Mutating an antibody Fv against an ArsR family regulator

The target is an ArsR family transcriptional regulator from Arthrobacter: MVVDQLREPLSDEELDRLFQAFADPTRRDIVRRVTVGEYSVSGLAALYAMSFAAVQKHVAVLERASLVSKEKRGREQIVRANHDGLQKVRRLLDEYEVIWRQRTERIADLLAETAAPPRGSMQPGTTNQHGRRQQHTNQQAGEQQN

The starting Fv, numbered sequentially along each chain (H: marks heavy, L: light, and target residues have no prefix): VH: QVQLQQSGPGLVKPSGTLSLTCAVSGASVSGFPLWSWVRQSPGRGLEWIGGIWFFGYTEYSPSLKSRVTMSVDQPKNQFSLHLTSVTAADTAVYYCARQVNGRSYWGQGTLVTVSS VL: DIQLTQSPSSLSVSVGDRVTITCRASQAIERNLAWYQQKPGKAPKLLLYAASNLQSGVPSRFSGSGSGTDFTLTISSLQPEDFATYYCQHSGLQMFFGGGTKVEIK

Computed backbone of the complex, before any changes:
Amino acid sequence: MVVDQLREPLSDEELDRLFQAFADPTRRDIVRRVTVGEYSVSGLAALYAMSFAAVQKHVAVLERASLVSKEKRGREQIVRANHDGLQKVRRLLDEYEVIWRQRTERIADLLAETAAPPRGSMQPGTTNQHGRRQQHTNQQAGEQQN
Amino acid sequence: QVQLQQSGPGLVKPSGTLSLTCAVSGASVSGFPLWSWVRQSPGRGLEWIGGIWFFGYTEYSPSLKSRVTMSVDQPKNQFSLHLTSVTAADTAVYYCARQVNGRSYWGQGTLVTVSS
Amino acid sequence: DIQLTQSPSSLSVSVGDRVTITCRASQAIERNLAWYQQKPGKAPKLLLYAASNLQSGVPSRFSGSGSGTDFTLTISSLQPEDFATYYCQHSGLQMFFGGGTKVEIK
Repeated sequence: MVVDQLREPLSDEELDRLFQAFADPTRRDIVRRVTVGEYSVSGLAALYAMSFAAVQKHVAVLERASLVSKEKRGREQIVRANHDGLQKVRRLLDEYEVIWRQRTERIADLLAETAAPPRGSMQPGTTNQHGRRQQHTNQQAGEQQN
Repeated sequence: QVQLQQSGPGLVKPSGTLSLTCAVSGASVSGFPLWSWVRQSPGRGLEWIGGIWFFGYTEYSPSLKSRVTMSVDQPKNQFSLHLTSVTAADTAVYYCARQVNGRSYWGQGTLVTVSS
Repeated sequence: DIQLTQSPSSLSVSVGDRVTITCRASQAIERNLAWYQQKPGKAPKLLLYAASNLQSGVPSRFSGSGSGTDFTLTISSLQPEDFATYYCQHSGLQMFFGGGTKVEIK
């Protein structure tokens, strides 16, 4: 495992590029396709019934966001998934999910404390359920800044 | 090395629900390969059921879409298949698969028999 | 949607024979085609990906060629362990499979 690359925070500019890149359904589709196959720019143009130039613009946005890379192979430009860049995005989303879970848990704890009777009362295992937290894979909020 | 280990019952009654789970080791189930299910009935070819892409996008085979759901359990590092209202035509060997860079890597397979 | 047509559906061959199996896609898929070998009771095993790239651990007697719509799997000299069913496969947003080619003794 290459540890140093996985823990670097994204700059505001990098985050903006990522959100811009994912804001378009065609670009999301391109990323999904290049995860499972290799596609030339001309091949993508044919798939989407778009001009070569229009696909080049989409690929450029994805490349600036480090989600894909281009490789020249003969006369063709092959679009490939950027595995390291996609892993970095995945880890960012996982970090946001942890923060969200911790905030929700803290609010639940605070509500239980403010509603509880004085400490002289016994309440073994009643309604306070602070047990397991489940991670949410569908959190897509990339707005955390420091 | 990524490994896929399937579990779930091999016998399901007609009109019931087929439920299978694929445990992933060596990679995160929320990683970037596509996680998919494929089945193979006796004497028939391979049939794709559906897949879960990164960021939670799902795609299902049009012929099964009304009866199928797939889900991810991130804490357990597993993904699952549910197929409702099964009939004898759903008897098959079911495989989970990891798809990455034009390659598919398969679980061991689970024979599921739909029997009255 | 994409259909993959394999030919032939079965072959009767001898050890040492050269085997050729074809796969035709209903629309151009560039080099996005894989070949799998399946023996009874086993999961499919990857042989080739991206039309012609040999998977690690697969013997060099297996080779693949093609691009666009027409693809070929070749076994240069069939070995006893090569009697199996072979499938071509394409991944886009769905997986598509050929109907299979059963390679049998004799």

All structures and outcomes here are model predictions, and none has been tested experimentally.

1. Q: H:Pro33, in CDR-H1, has no lasting contact with the target. Which direction does predicted affinity move with H:P33Y?

A: Upward, and this mutant becomes the running best. The tyrosine makes no lasting contact either, but the Fv resettles: H:Phe32 reaches Val89, H:Trp53 reaches Thr35 and H:Phe54 reaches Leu93, while L:Ser91 loosens from Val36. The benefit is probably indirect, through repositioning of nearby aromatic rings.

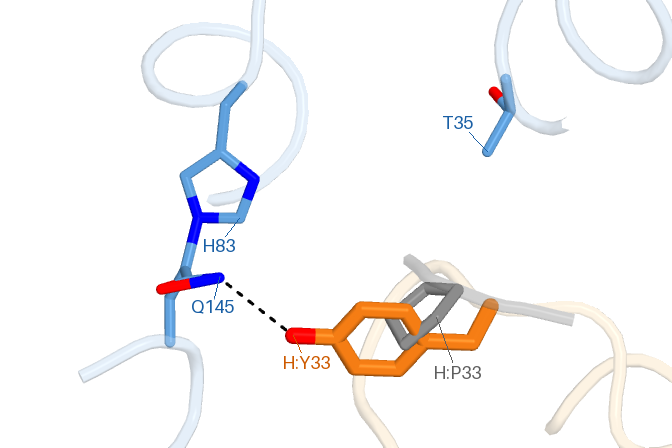
H:P33Y near Thr35, His83 and Gln145, with the old side chain gray, the new one orange and target residues blue. Each close-up shows one of several predicted models, with close polar atoms joined by dashes; the discussion ignores those that don't recur across predictions.

2. Q: H:Phe32 lies against Leu86 and Val89, and L:Leu93, in CDR-L3, against Arg32, Arg33 and Val36. Give me a call on H:F32L with L:L93Q: keep, cut, or indifferent?

A: Cut; predicted binding worsens. H:Leu32 trades Val89 for His83 and Gln87, and L:Gln93 loses Val36. H:Phe54 leaves Leu93, and Arg32 loses its hydrogen bond with H:Tyr57 and salt bridge with H:Glu59. Reduced hydrophobic contact may be responsible, though neither mutation is isolated.

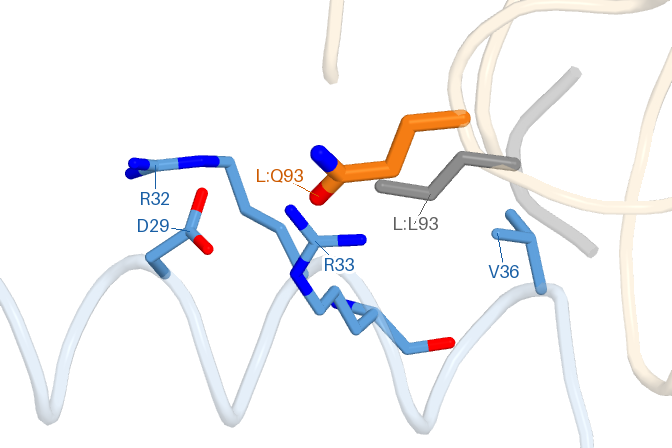
L:L93Q with Asp29, Arg32, Arg33 and Val36.

3. Q: H:Val100, in CDR-H3, only grazes Thr35 and Val36. Would ordering H:V100A give me a better binder than I have now?

A: No, the prediction is an equivalent binder, so valine stays. Alanine grazes the same residues, and L:Leu93 slips off Arg32. The valine's extra methyl groups apparently contribute little.

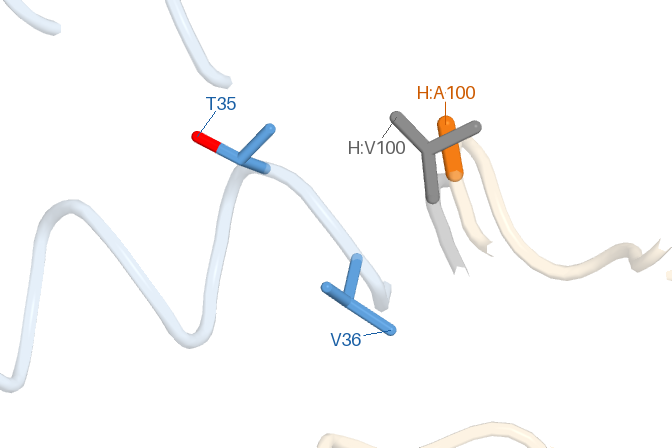
H:V100A beside Thr35 and Val36.

4. Q: H:Leu34, in CDR-H1, rests on Val36. True or false: with H:L34M, the Fv is no longer predicted to bind as well as the running best.

A: True, it is predicted to bind less well. Methionine still reaches Val36, but the Fv shifts, H:Trp53 loses Thr35 and Val36, and H:Tyr57 loses its hydrogen bond to Arg32. The cost may come from disturbing these neighbors in this particular pose.

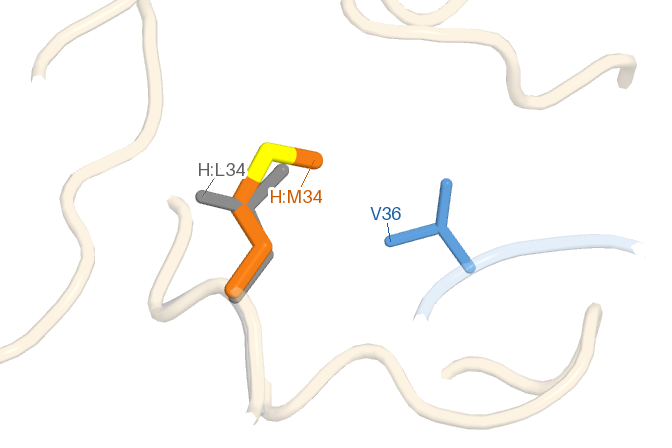
H:L34M next to Val36.

5. Q: Now put a charge in place of that leucine on Val36. Which direction does predicted affinity move with H:L34E?

A: Nowhere; it stays about level, and leucine remains. Glutamate hardly reaches Val36, and H:Trp53 loses Thr35. However, H:Phe32 gains Phe22, and H:Phe54 moves from Leu93 to Val31 and Arg32, which may offset the losses.

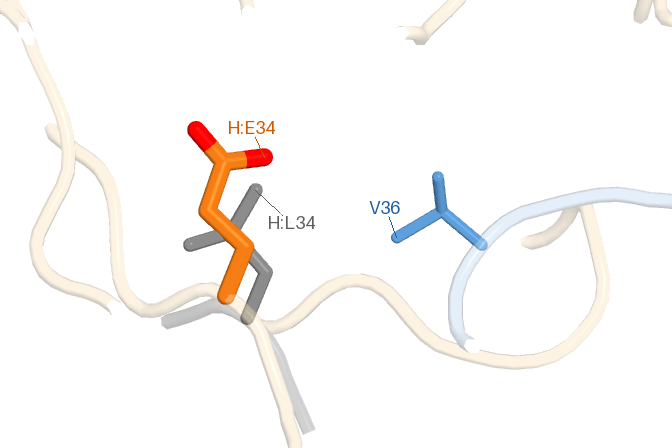
H:L34E next to Val36.

6. Q: L:Glu30, in CDR-L1, hydrogen-bonds to both the side chain and the backbone of Ser40. What is the call on L:E30N: keep, cut, or indifferent?

A: Cut; predicted binding worsens sharply. Asparagine keeps the side-chain bond but misses the backbone, and the Fv moves. Shorter and uncharged, it seems to give up an anchor on this target loop without supplying a substitute.

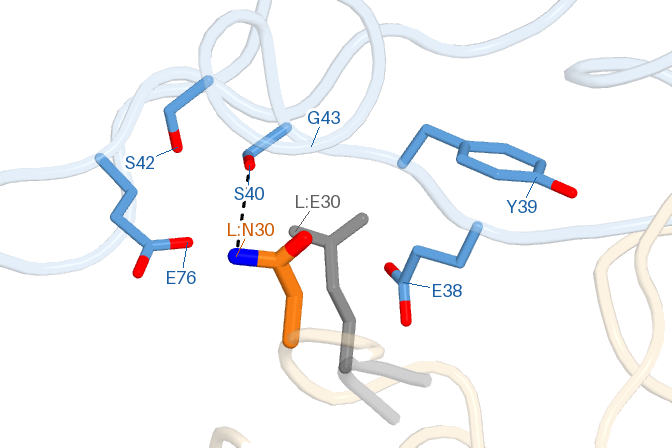
L:E30N with Glu38, Tyr39, Ser40, Ser42, Gly43 and Glu76.

7. Q: Near L:Glu30 and its bonds to Ser40, L:Asn32 touches Gly37 and Glu38 and hydrogen-bonds to the Glu38 backbone. Would ordering L:E30D with L:N32L give me a better binder?

A: No, a worse one by prediction. Aspartate keeps the charge yet misses the Ser40 backbone. L:Leu32 adds contact with Tyr39, but its side chain cannot hydrogen-bond to Glu38. L:Leu93 gains a backbone bond to Tyr39 and leaves Arg32. The lost bonds to the target backbone plausibly matter, though either mutation could be responsible.

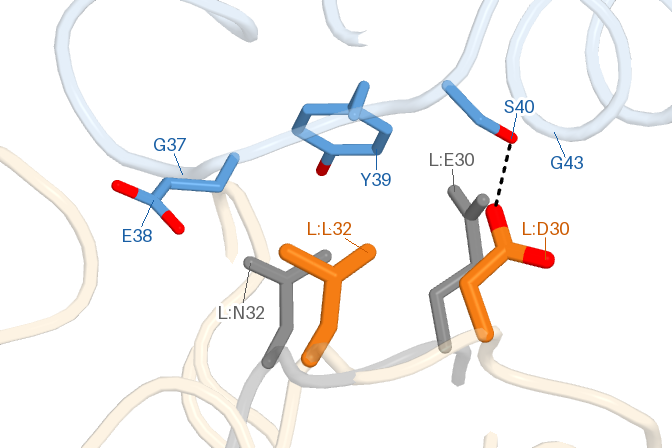
L:N32L and L:E30D along Gly37, Glu38, Tyr39, Ser40 and Gly43.

8. Q: H:Gly26, in CDR-H1, sits clear of the target. True or false: with H:G26Y, predicted binding falls short of the running best.

A: False; it is expected to bind about as well, and glycine stays. The Fv adjusts its position, but the tyrosine finds no partner, so its bulk presumably goes unused.

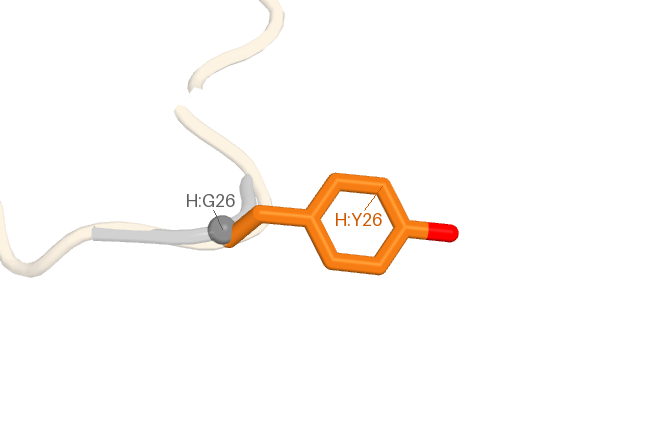
H:G26Y, with the old binder laid onto the new pose and no target residue near enough to draw.

9. Q: H:Tyr33 has no stable target contact, while H:Trp53, in CDR-H2, covers Arg32, Thr35 and Val36. Which way does predicted affinity move with H:Y33P plus H:W53Y?

A: Steeply downward. Proline only brushes Thr35, and H:Tyr53 holds just Arg32. H:Phe32 slides from Val89 to His83, H:Phe54 moves from Leu93 to Thr35 and Leu86, and the H:Glu59 salt bridge breaks. Undoing the earlier gain at H:33 probably contributes, and uncovering Val36 may add to it.

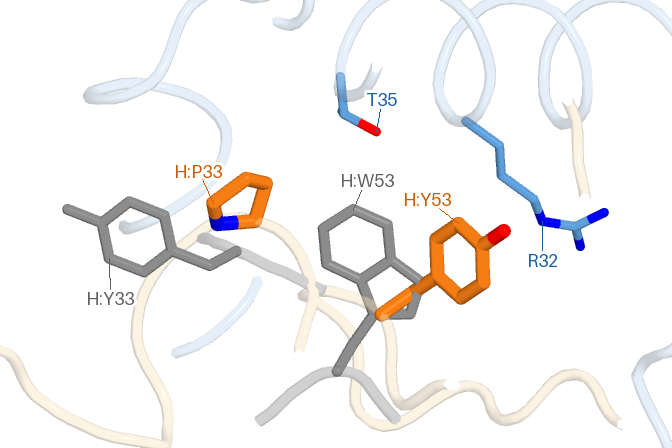
H:W53Y and H:Y33P with Arg32 and Thr35, the old binder laid onto the new pose.

10. Q: H:Gly56, in CDR-H2, makes no regular contact, and L:Ser91, in CDR-L3, skims Val36 and Gly37. Keep, cut, or indifferent on H:G56D with L:S91N?

A: Keep; predicted binding improves, giving a new running best. H:Asp56 stays off the target, while the longer L:Asn91 settles against Val36. H:Phe54 trades Leu93 for Val31 and Arg32, and H:Phe55 gains Phe22. Better packing may explain the gain, although the credit cannot be divided. Arg32 loses its polar bonds with H:Tyr57 and H:Glu59, so these look dispensable.

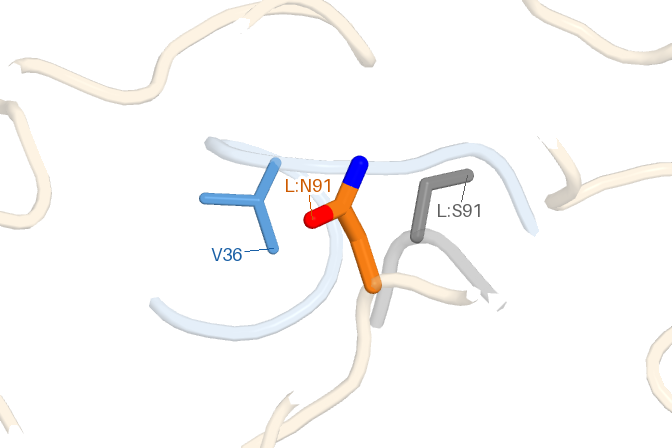
L:S91N against Val36.

11. Q: In this new background, H:Leu34 still rests on Val36. Would ordering H:L34M now give me a better binder?

A: No, an equivalent one is predicted, and it is set aside. Methionine only skims Val36, H:Asn101 gains His83, and H:Gln74 loses a hydrogen bond to Glu97. Unlike in mutant 4, the pose holds and H:Trp53 keeps its contacts, suggesting that this mutation's effect depends on its surroundings.

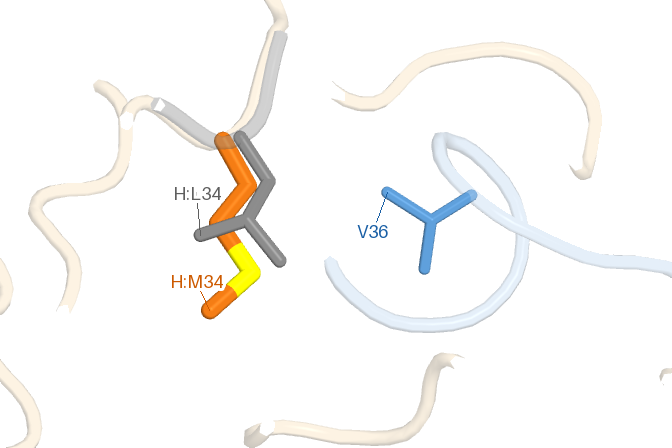
H:L34M beside Val36.

12. Q: H:Phe55, in CDR-H2, contacts Phe22 and Leu93 of the target, while L:Leu93 contacts Asp29 and Arg33. True or false: H:F55W with L:L93F is predicted to bind less well than the running best.

A: True, and by a wide margin. H:Trp55 loses Phe22, although L:Phe93 adds Arg32. As the Fv moves, H:Phe54 leaves Val31 and L:Glu30 leaves Tyr39, while L:Asn32 gains Gly37 and Glu38. One or both larger rings may fit poorly against these helices.

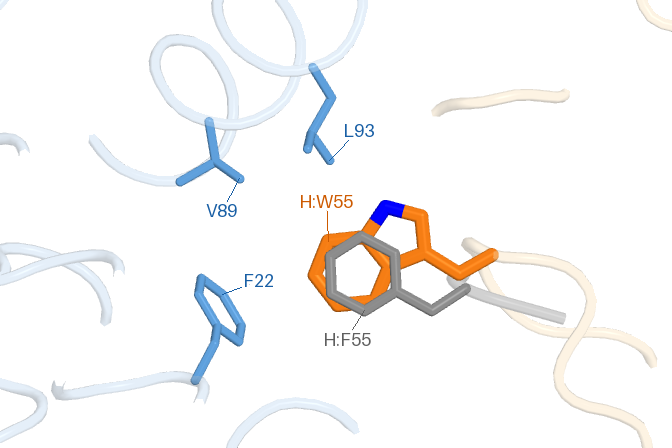
H:F55W with the target's Phe22, Val89 and Leu93.

13. Q: L:Glu30 lies against Tyr39 and Ser40, hydrogen-bonding to the serine's side chain and backbone. Where does predicted affinity go with L:E30L?

A: Nowhere much, so glutamate stays. Leucine gives up the hydrogen bonds but nestles against Glu38, Tyr39 and Ile78, and L:Arg31 gains a backbone bond to Glu38. Nonpolar contact seems able to replace the polar anchor, an option the short asparagine and aspartate lacked in the earlier background.

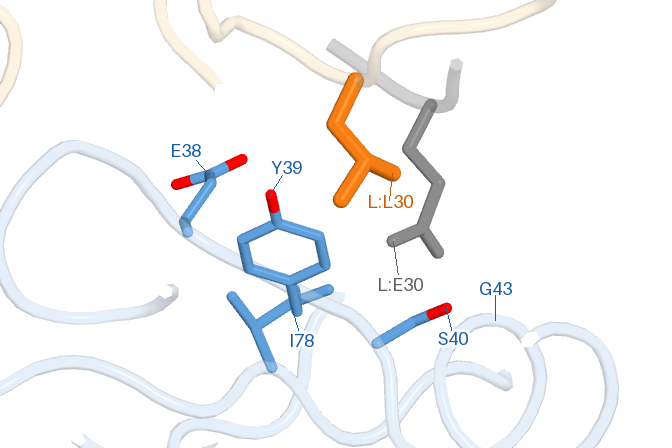
L:E30L among Glu38, Tyr39, Ser40, Gly43 and Ile78.

14. Q: H:Leu34 touches Val36, H:Gly102 in CDR-H3 bonds to it backbone to backbone, and L:Arg31 sits near the like-charged Arg73. Your call on H:L34H, H:G102N and L:R31K together: keep, cut, or indifferent?

A: Indifferent; predicted binding is flat, and none is carried forward. Histidine makes only glancing contact with Val36, and lysine stays clear of the target. H:Asn102 preserves the backbone bond, which needs no particular side chain. Relieved repulsion might balance the lighter packing, or each effect may simply be small.

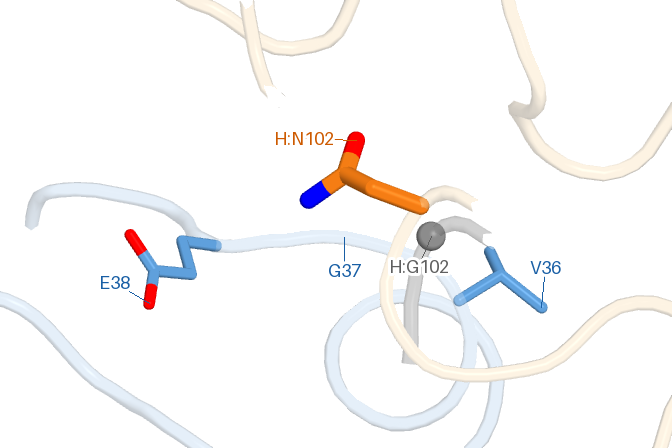
H:G102N near Val36, Gly37 and Glu38.

15. Q: H:Gly31, in CDR-H1, makes faint contact with Arg90. Would ordering H:G31R give me a better binder?

A: No, the model predicts a worse one. Arginine merely brushes Gln87, and in the altered pose H:Trp53 loses Val36 and L:Glu30 loses packing against Ser40. A bulky positive residue near Arg90 may be unwelcome, or the loop may need glycine's flexibility.

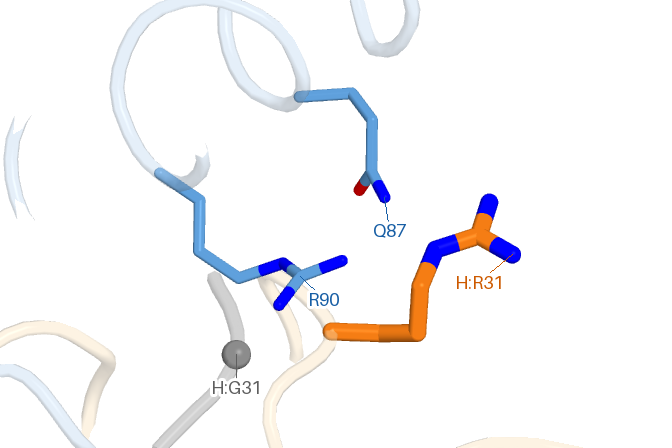
H:G31R near Gln87 and Arg90.

16. Q: H:Leu34 contacts Val36, H:Trp53 contacts Arg32 and Val36, and H:Ser104, in CDR-H3, is off the interface. True or false: with H:L34M, H:W53L and H:S104A, predicted binding drops below the running best.

A: False; it is predicted to bind better, and all three are carried forward. H:Met34 and H:Leu53 keep their predecessors' partners, and H:Ala104 stays off the target. H:Phe32 exchanges Val89 for His83 and Gln87, and H:Phe54 exchanges Arg32 for Leu86. The smaller H:Leu53 may let these rings reseat. Since H:L34M alone was neutral here, the gain probably needs at least one of the others.

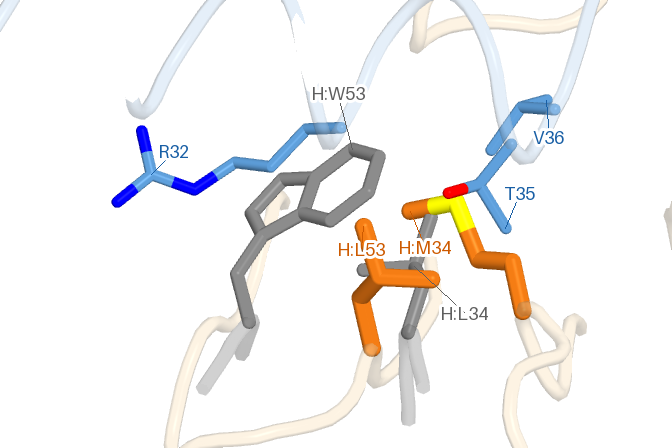
H:W53L and H:L34M with Arg32, Thr35 and Val36.

17. Q: H:Ser30 bonds to Arg90 through its backbone, H:Tyr57 leans on Arg32, and L:Leu93 lies against Arg32 and Arg33. Which direction does predicted affinity move with H:S30A, H:Y57S and L:L93K?

A: Far downward, so the running best stands. H:Ala30 keeps the backbone bond, and H:Ser57 replaces ring contact with a hydrogen bond to Arg32. L:Lys93 forms a salt bridge with Asp29 but brings its charge close to Arg33. H:Leu53 loses Val36, H:Phe55 loses Arg90 and H:Asn101 loses Arg80. The new polar bonds apparently fail to repay the lost packing and added repulsion, though no single mutation can be blamed.

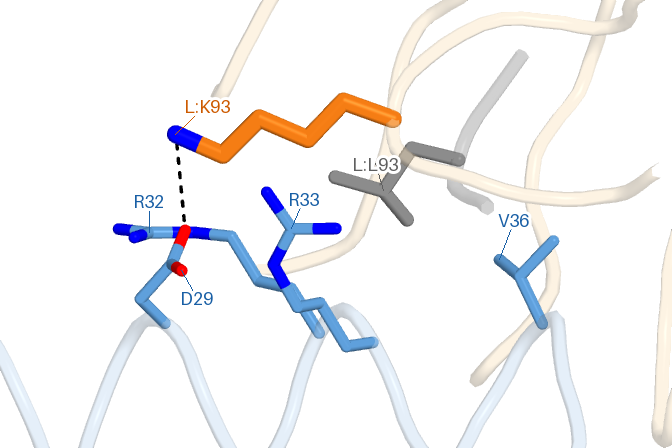
L:L93K with Asp29, Arg32, Arg33 and Val36.

The best design overall is mutant 16, carrying H:P33Y, H:L34M, H:W53L, H:G56D, H:S104A and L:S91N. It has a confidently modelled interface and is predicted to bind far better than the start.

Its sequence: VH: QVQLQQSGPGLVKPSGTLSLTCAVSGASVSGFYMWSWVRQSPGRGLEWIGGILFFDYTEYSPSLKSRVTMSVDQPKNQFSLHLTSVTAADTAVYYCARQVNGRAYWGQGTLVTVSS VL: DIQLTQSPSSLSVSVGDRVTITCRASQAIERNLAWYQQKPGKAPKLLLYAASNLQSGVPSRFSGSGSGTDFTLTISSLQPEDFATYYCQHNGLQMFFGGGTKVEIK

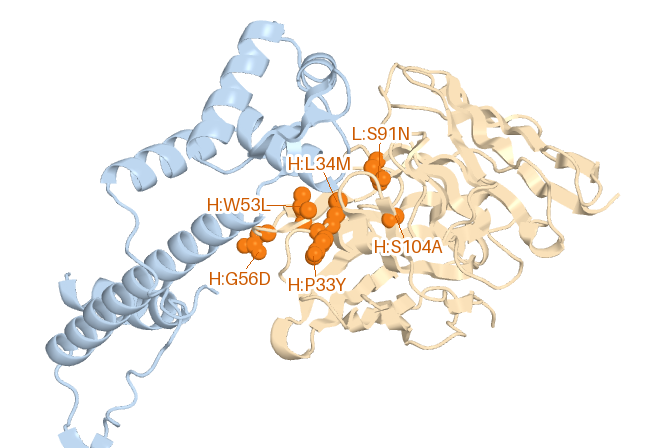
The whole final complex, with the target pale blue, the binder pale orange and side chains that differ from the start as orange spheres.

What does this target want from a binder? The predictions favor surrounding Val36 with H:Met34, H:Leu53, H:Gln99 and L:Asn91, while H:Asn101 and H:Gly102 pair with the backbone at Thr35 and Val36. They favor phenylalanines at H:32, H:54 and H:55, spread over Phe22, Val31 and the helix from His83 to Leu93, supported indirectly by H:Tyr33. Arg32 and Arg33 seem to prefer the nonpolar surfaces of H:Tyr57 and L:Leu93 to new polar partners. Along the loop from Gly37 to Ser40, the favored arrangement is L:Asn32 bonding to the backbone, and either glutamate's reach or leucine's packing at L:30. Position H:34 is fairly tolerant, depending on context.

The predictions argue against short polar residues at L:30 and arginine at H:31. Replacing L:Leu93, H:Phe32, H:Phe55 or H:Tyr57 also looks risky, although those mutations appear only in combinations.